The target is an acylphosphatase from Micrococcales, a small enzyme that hydrolyzes acyl phosphates. The site addressed here by a nanobody consists of a β-strand, parts of neighboring strands and an adjacent helix. All structures and outcomes below are computed predictions, and none has been measured in an experiment.

Target sequence: MSIRVHVLVRGAVQGVGFRAAAEHAARDAGVAGFVRNRTDGTLEAALEGERADVDRVLELLRTGPDGAHVTGVEVEQVPLRDERSFAVR

Starting nanobody: QVQLVESGGGLVQAGGSLRLSCAASGLTLFIQAVGWFRQAPGKEREFVAAINWGGNTEYADSVKGRFTISRDNSKNTQYLQMNSLKPEDTAVYYCAAQNRSYDLRNFDGGYWGQGTQVTVSS

Computed backbone of the complex, before any changes:
Amino acid sequence: MSIRVHVLVRGAVQGVGFRAAAEHAARDAGVAGFVRNRTDGTLEAALEGERADVDRVLELLRTGPDGAHVTGVEVEQVPLRDERSFAVR
Amino acid sequence: QVQLVESGGGLVQAGGSLRLSCAASGLTLFIQAVGWFRQAPGKEREFVAAINWGGNTEYADSVKGRFTISRDNSKNTQYLQMNSLKPEDTAVYYCAAQNRSYDLRNFDGGYWGQGTQVTVSS
């Protein structure tokens, strides 16, 4: 059963390779959605797929790649979009 | 929908210990922090302890060094170990959960259990 979550990641999370890391994790897990930097300094993602796979990508988002400093994460369930790929925006 | 069920409350003598448990069920994926609050008769509900998925913890000053919050990664369960209990710890203890890993002293808008009574006799 697929789920979709919307995620906001706070901290020193832009300009540190985070979007590329999220893309790799999502593709490895078969998770669709997107990742982007927001103008307020946060990283925004949507993750769609099987619950266990989404959870694995969430674990990456809570930690971030080397050089990132995650200070907070907010997660919200949202309606499915039936996406089949993961985009960096 | 997330449901929280507390257990482990009861009557204990001052200086004793209790361990509270809180089991979460339902759509628990988006829970990013869990915690405990308490309310004594005639008082406002107050923060006790919280832990987020990153392992950061917060404690009320009145319980630091005596209470420890933890979670079981595999079971969607969190625990509050309460040692060196005092009569002033007597209250209904509420488990709480929220979708953000920050603001650990504020679970407004989150999910709440029904509460479990802890009574510490002198």

Numbering runs sequentially along each chain and follows no antibody scheme. At the start, the nanobody's CDR3 loop pairs its backbone with the target strand at Val73 and Val75, while CDR1 reaches the target's helical residues from Arg51 to Arg62. Each mutant is made from the best design so far, called the parent, and compared with it.

The first mutant is G26L/R100H/Y102N. In the parent, the Gly26 backbone hydrogen-bonds to target Arg51, Arg100 rests against target Glu74, and Tyr102 hydrogen-bonds to target Arg10 and Glu74 while covering Gly72. The combination is predicted to be harmful. The mutant cannot be placed reliably on the target, so its contacts are unknown. Losing the ring at position 102 is one possible cause.

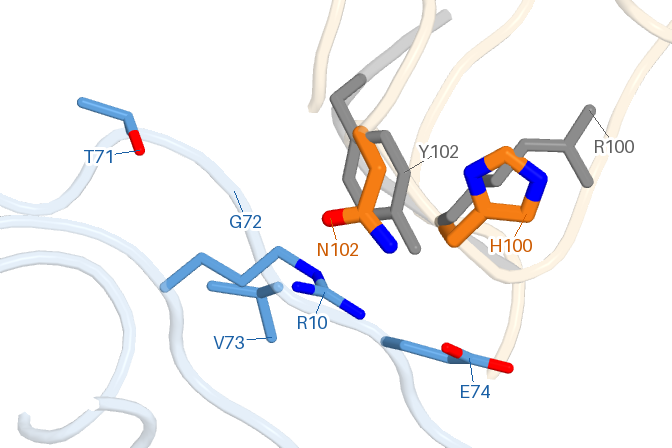
Y102N and R100H near target Arg10, Gly72 and Glu74, with old side chains in gray, new ones in orange and target residues in blue. In every panel, a dashed line is a polar contact in that particular model; the discussion ignores those that don't recur across predictions.

F30L/S101N alters Phe30, which lies against target Gln77, and Ser101, which hydrogen-bonds to the backbone of target Val73. This mutant comes out far ahead in the prediction and becomes the parent. Leu30 keeps the Gln77 contact, and Asn101 keeps the hydrogen bonds while adding packing against target Gly72 and Val73. Nearby, binder Leu27 gains target Gln77, and binder Leu29 exchanges target Asp55 for Arg51. Asparagine may fit the strand more closely, and leucine may let CDR1 settle, but their contributions cannot be separated.

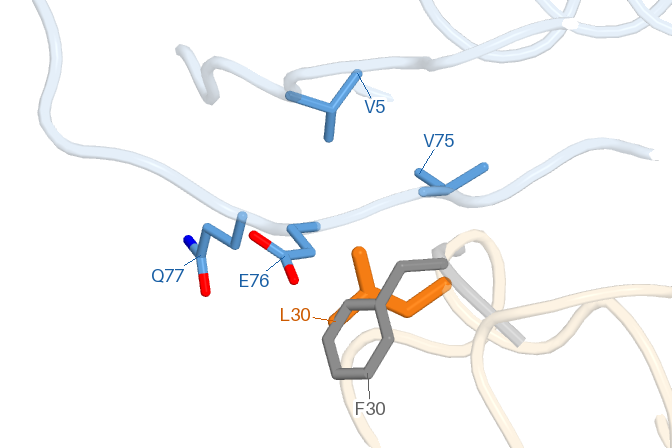
F30L beside target Val75, Glu76 and Gln77.

In L29V/N101Y, valine replaces the leucine that touches target Ile3 and Arg51, and tyrosine replaces the asparagine at target Gly72 and Val73. The pair underperforms badly in silico, with no dependable bound arrangement. A shorter side chain might lose reach at position 29, or a large ring at 101 might disturb the strand pairing.

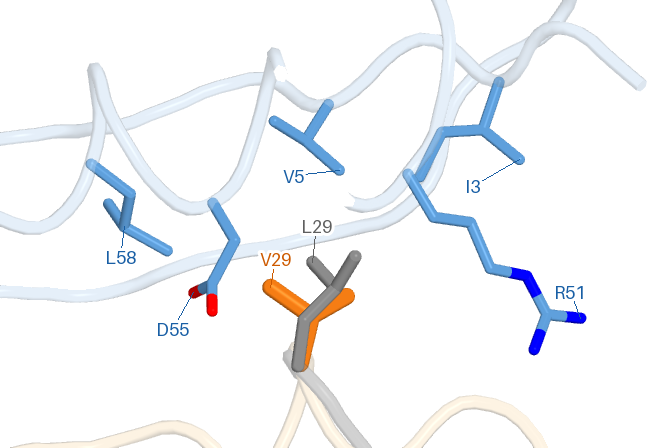
L29V, overlaid on the parent's pose, near target Ile3, Arg51 and Asp55.

R100S/Y102F removes the arginine beside target Glu74 and the tyrosine hydroxyl at target Arg10 and Glu74. The changes are predicted to be harmless but bring no gain, so the parent stays. Ser100 still touches Glu74, and Phe102 lies across target Arg10, Gly72, Val73 and Glu74. Apparently neither the positive charge nor the hydroxyl is essential, and ring packing may be the main contribution of position 102.

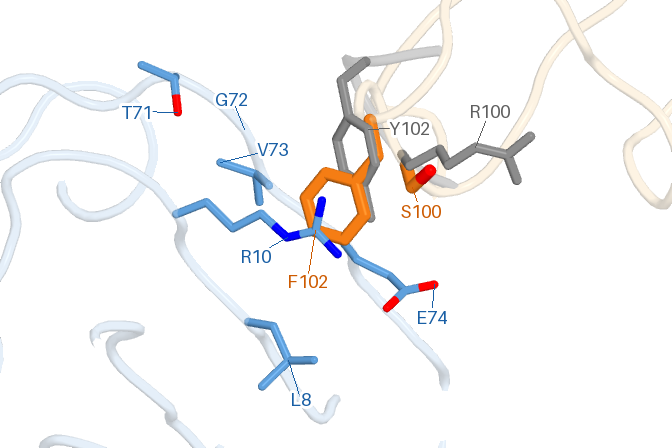
Y102F and R100S with target Arg10 and the strand from Thr71 to Glu74.

Next comes Q32P/N52D/D108E. Binder Gln32 hydrogen-bonds to target Arg62 and touches Val75, whereas binder Asn52 and Asp108 make no lasting contact. The mutant falls far behind in the prediction, and its position on the target is uncertain. Q32P is the natural suspect, since proline cannot reproduce glutamine's side-chain hydrogen bond and also restricts the backbone.

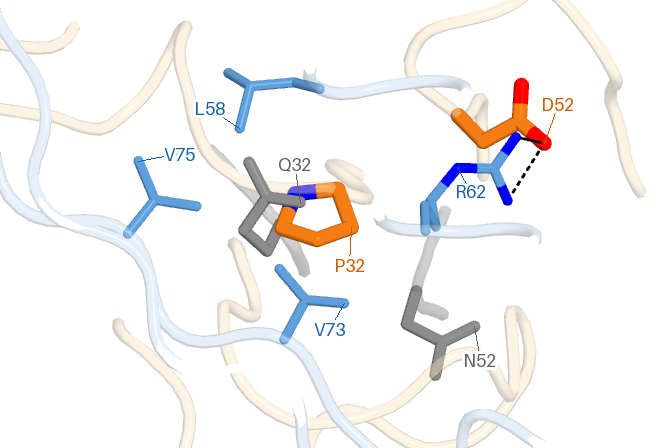
Q32P and N52D with target Leu58, Arg62 and Val75.

L27A/Q32E/R100K changes Leu27, which contacts target Ile3, Arg51 and Gln77, along with Gln32 at target Arg62 and Arg100 at target Glu74. The set is predicted to be very harmful. Glu32 forms a salt bridge with Arg62 and Lys100 stays against Glu74, but Ala27 only grazes Gln77, and binder Leu29 loses Arg51. The lost CDR1 packing may outweigh the new charge pair, which must also pay the cost of shedding water.

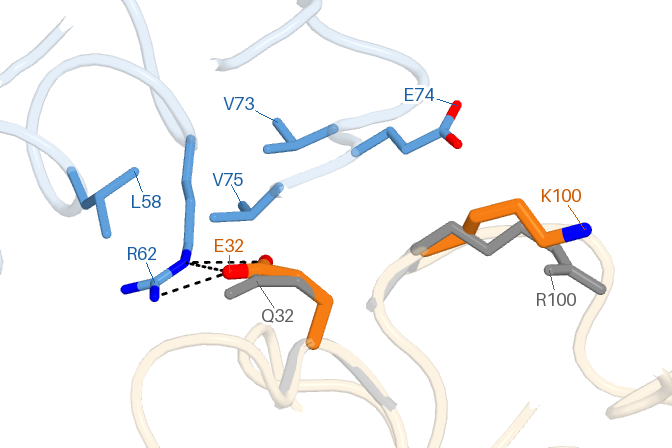
Q32E and R100K near target Arg62, Glu74 and Val75.

L29Y/W53V/Y102F involves all three loops. Leu29 touches target Ile3 and Arg51, Trp53 leans on target Arg62, and Tyr102 bonds to target Arg10 and Glu74. In silico the mutant is about level with the parent, which is retained. Tyr29 keeps its predecessor's partners and adds target Val5, Val53 still reaches Arg62, and Phe102 lies against Arg10, while binder Leu27 loses target Gln77. Positions 29 and 53 seem tolerant of size changes, although gains and losses could be cancelling.

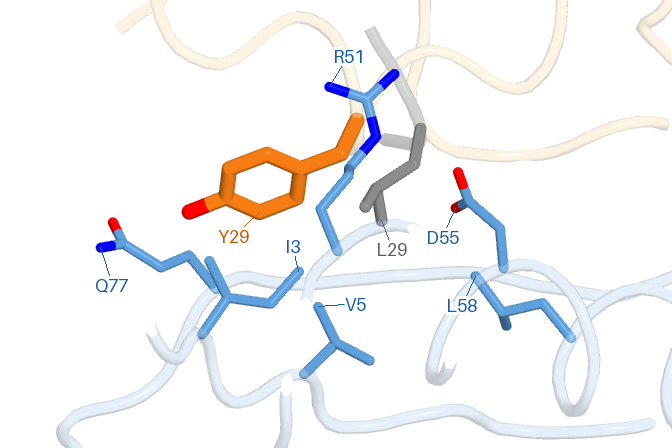
L29Y among target Ile3, Val5 and Arg51.

Q32P/R100N/Y102F replaces the glutamine at target Arg62, the arginine at target Glu74 and the tyrosine between target Arg10 and Glu74. It underperforms the parent by a wide margin in silico and yields no trustworthy complex. Because Phe102 has been tolerated, as has a small polar residue at 100, suspicion again falls on the proline.

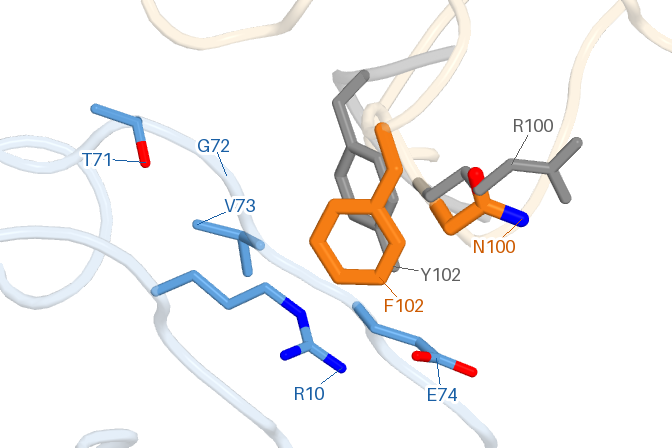
Y102F and R100N beside target Arg10, Gly72 and Glu74.

L27Y/N101W puts aromatic rings in place of Leu27, at target Ile3, Arg51 and Gln77, and Asn101, at target Gly72 and Val73. The prediction puts this mutant far behind. Tyr27 keeps the same partners. Trp101 spreads onto target Arg62, Val70 and Thr71 and retains backbone pairing, but the side-chain hydrogen bond to Val73 disappears. Binder Tyr102 also loses its bond to target Arg10 and its contact with Gly72. Bulk at 101 may therefore gain surface at the cost of dislodging its neighbor.

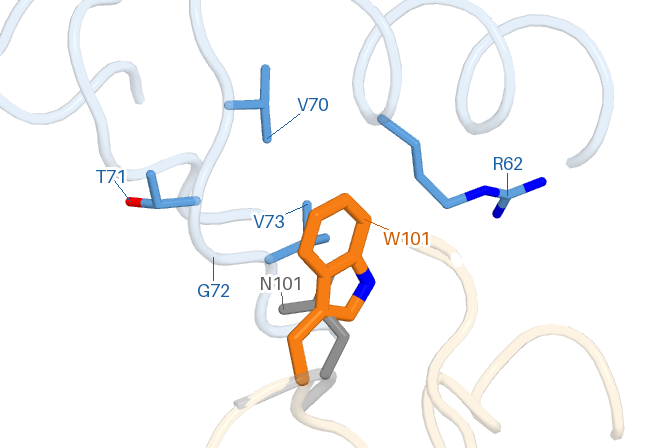
N101W with target Arg62 and the strand from Val70 to Val73.

L30I/R100L exchanges the leucine at target Gln77 for its isomer and the arginine at target Glu74 for leucine. Together they are predicted to be strongly harmful. Ile30 shifts to target Val75 and Glu76, while Leu100 remains on Glu74. Binder Asn99 loses its packing against Val75, and binder Tyr102 its hydrogen bond to Glu74. Isoleucine branches closer to the backbone and may upset the fit along the strand, though R100L could share the responsibility.

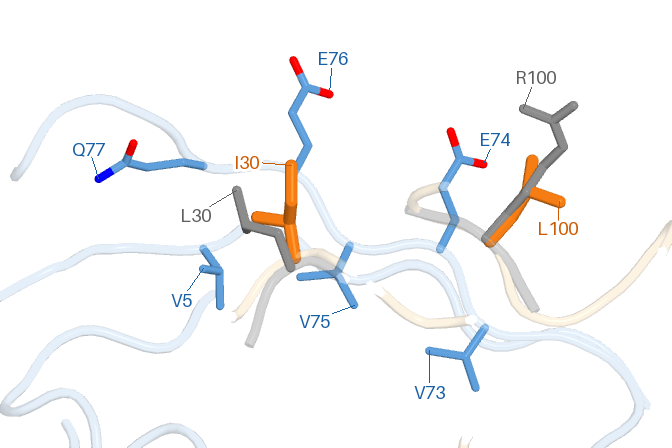
L30I and R100L along target Val73 to Gln77.

L27S/L30H introduces polar residues for the two leucines that meet target Gln77, of which Leu27 also touches target Ile3 and Arg51. The mutant underperforms in silico. Ser27 hydrogen-bonds to Gln77 but gives up the leucine's packing, His30 moves to target Val75 and Glu76, and binder Tyr102 loses its bond to target Glu74. An exposed hydrogen bond is probably a poor substitute for nonpolar contact here.

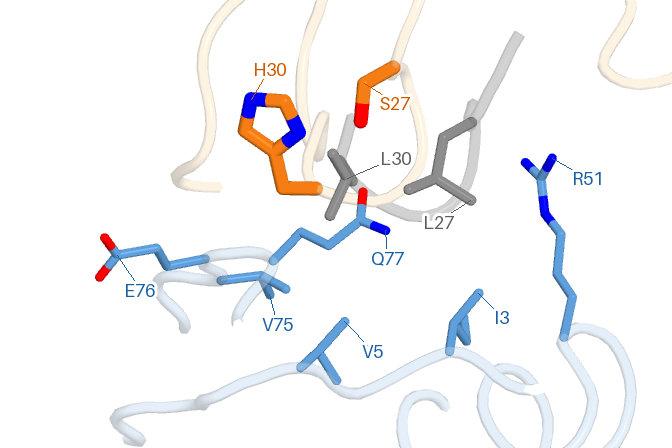
L30H and L27S near target Ile3, Arg51, Val75 and Gln77.

In G26L/L29V, the residues replaced are Gly26, which only brushes target Arg51 in this parent, and Leu29, at target Ile3 and Arg51. The predicted effect is neutral, and the parent is kept. Leu26 likewise makes little contact, and Val29 moves to target Asp55. Since valine is tolerated here, N101Y becomes the likelier cause of the earlier L29V/N101Y result.

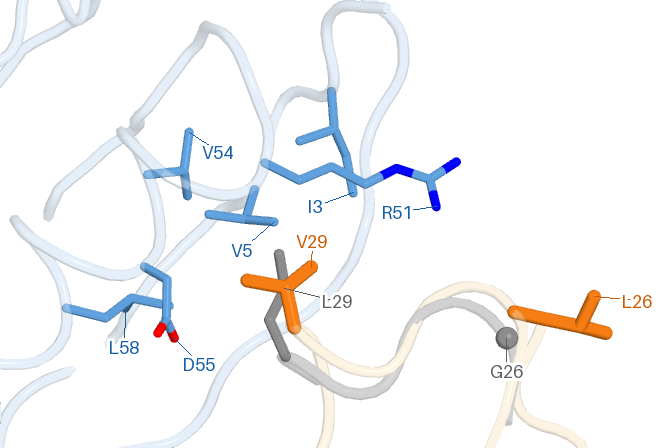
L29V and G26L with target Ile3, Arg51 and Asp55.

N52D/R100F/Y102W changes Asn52, which has no stable target partner, Arg100 at target Glu74, and Tyr102 at target Arg10, Gly72 and Glu74. This mutant outperforms the parent in silico, and all three mutations are carried forward. Phe100 rests on Glu74, and Trp102 covers target Arg10, Gly72, Val73 and Glu74. Binder Leu30 gains target Val75, binder Gln32 gains Val73, and binder Leu29 moves from target Ile3 and Arg51 to Asp55. Binder Asn101 loses its backbone pairing but hydrogen-bonds through its side chain to the backbone of target Thr71 and Val73. A broad indole plausibly suits the open surface over a glycine, although no single mutation can take the credit.

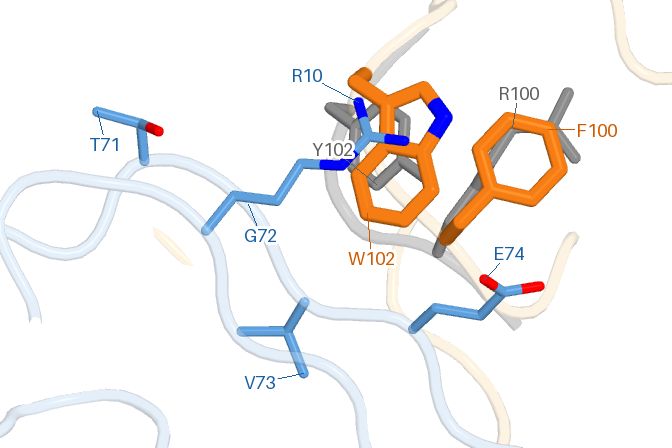
Y102W and R100F beside target Arg10, Gly72, Val73 and Glu74.

L30E/N99D/N101Y acts along the target strand. Binder Leu30 contacts its Val75, Glu76 and Gln77, binder Asn99 bonds to the Val75 backbone, and binder Asn101 bonds to Thr71 and Val73. The mutant comes out far behind in the prediction, without a well-defined placement. The new carboxylates may be repelled by target Glu74 and Glu76, aspartate lacks asparagine's hydrogen-bond donor, and position 101 again carries a bulky ring.

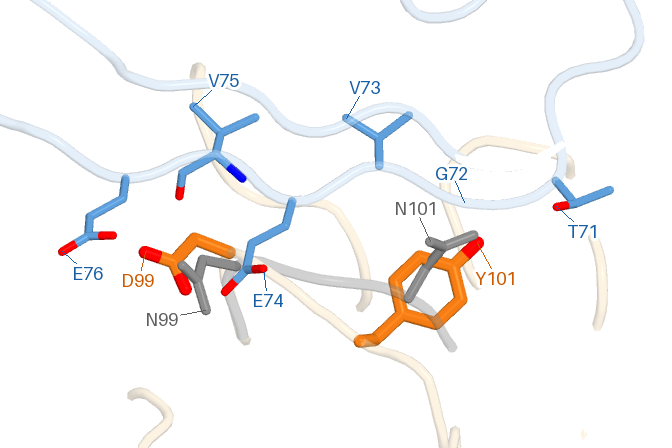
N99D and N101Y, overlaid on the parent's pose, along target Thr71 to Glu76.

L27D/Q32Y/W102E replaces Leu27 at target Arg51 and Gln77, Gln32 at target Arg62, Val73 and Val75, and Trp102 on the patch around target Gly72. The predicted harm is large, and no reliable contacts can be assigned. Although both acids are introduced near target arginines, they remove substantial nonpolar surface, and tyrosine may be too large for the glutamine's place.

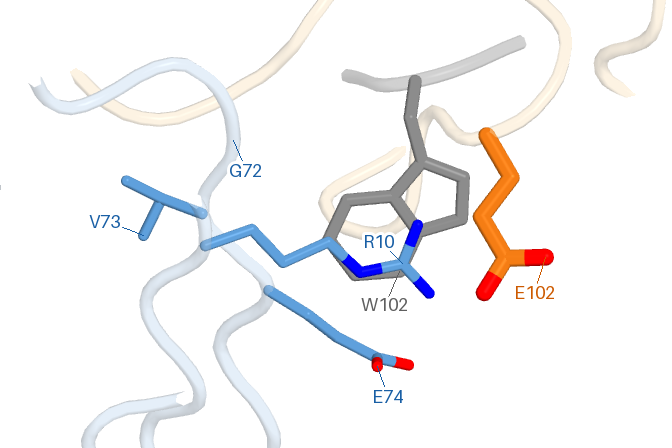
W102E, overlaid on the parent's pose, near target Arg10, Gly72 and Glu74.

G26L/N99P/N101L alters three hydrogen-bonding residues: Gly26 at target Arg51, Asn99 at target Val75, and Asn101 at target Thr71 and Val73. In silico it underperforms severely and finds no convincing position on the target. Proline has no backbone NH for strand pairing, and neither proline nor leucine offers a side-chain amide, so the CDR3 mutations are the more plausible cause.

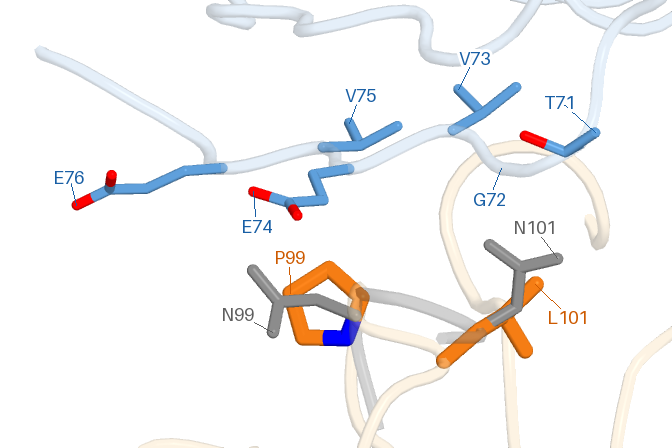
N99P and N101L along target Thr71 to Glu76.

N56R/Q98K/N106D places charges at binder Asn56, Gln98 and Asn106, none of which contacts the target consistently. The combination is predicted to be helpful, and the mutant becomes the parent. The new side chains also make no persistent contact, and the only gain is that binder Leu27 reaches target Ile3 again. The contacts do little to explain this result, which might reflect loop shape or longer-range electrostatics.

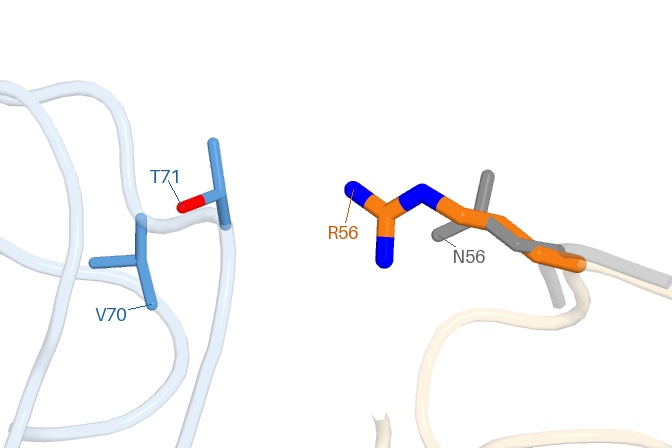
N56R with target Val70 and Thr71.

G26I/L29I/N101G changes Gly26, bonded to target Arg51, Leu29, now against target Asp55 and Leu58, and Asn101, bonded to target Thr71 and Val73. The prediction leaves this mutant far behind, with its binding geometry unresolved. Glycine at 101 removes the amide and may loosen CDR3, while the β-branched isoleucines could strain CDR1.

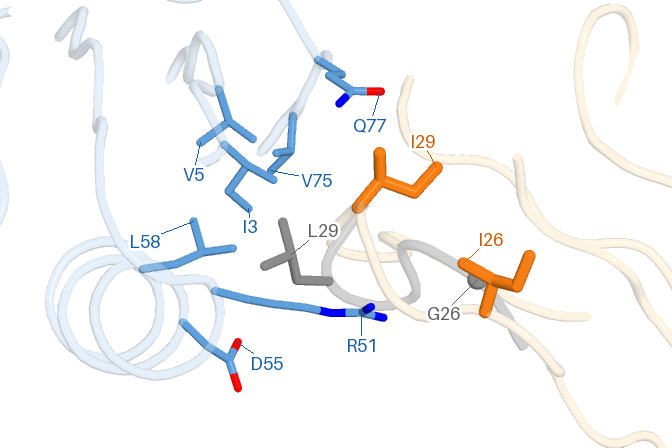
L29I and G26I, overlaid on the parent's pose, near target Arg51, Asp55 and Leu58.

The best design overall combines F30L/S101N, N52D/R100F/Y102W and N56R/Q98K/N106D. It far outperforms the starting nanobody in silico, and its interface is modelled with confidence.

Final nanobody: QVQLVESGGGLVQAGGSLRLSCAASGLTLLIQAVGWFRQAPGKEREFVAAIDWGGRTEYADSVKGRFTISRDNSKNTQYLQMNSLKPEDTAVYYCAAKNFNWDLRDFDGGYWGQGTQVTVSS

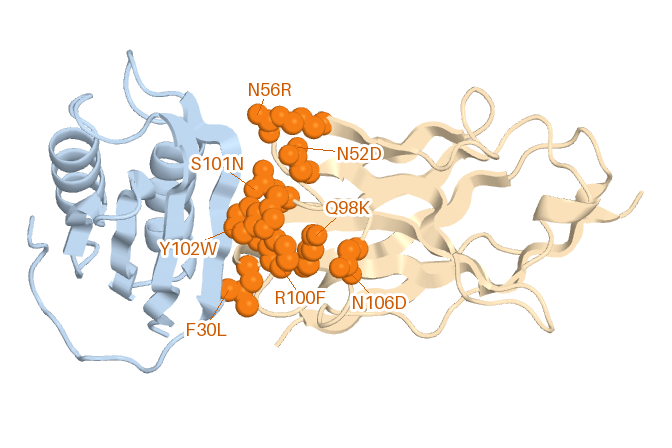
The final complex, with the target in pale blue, the nanobody in pale orange and side chains that differ from the start as orange spheres.

Against this target, the predictions favor a binder that satisfies the backbone of the strand from Thr71 to Val75 and packs on either side of it. Asparagines at binder positions 99 and 101 supply compact hydrogen-bonding groups. An aromatic ring at 102, tryptophan in the best design, covers target Arg10, Gly72 and Glu74. In CDR1, glutamine at 32 links target Arg62 to the strand, and leucines at 27 and 30 cover the area around target Ile3, Arg51 and Gln77. Binder positions 29, 53 and 100 allow more variety, and 100 needs no positive charge despite lying beside target Glu74.

The predictions disfavor mutants with proline at 32 or 99, bulky residues or glycine at 101, small or polar replacements for Leu27 and Leu30, or no ring at 102. Acids at the contact positions 27, 30, 32, 99 and 102 also accompany poor outcomes, even where a salt bridge forms. Because the mutations come in groups, these preferences remain inferences, but together they favor keeping the strand's hydrogen bonds and the surrounding packing intact over simply adding contacts.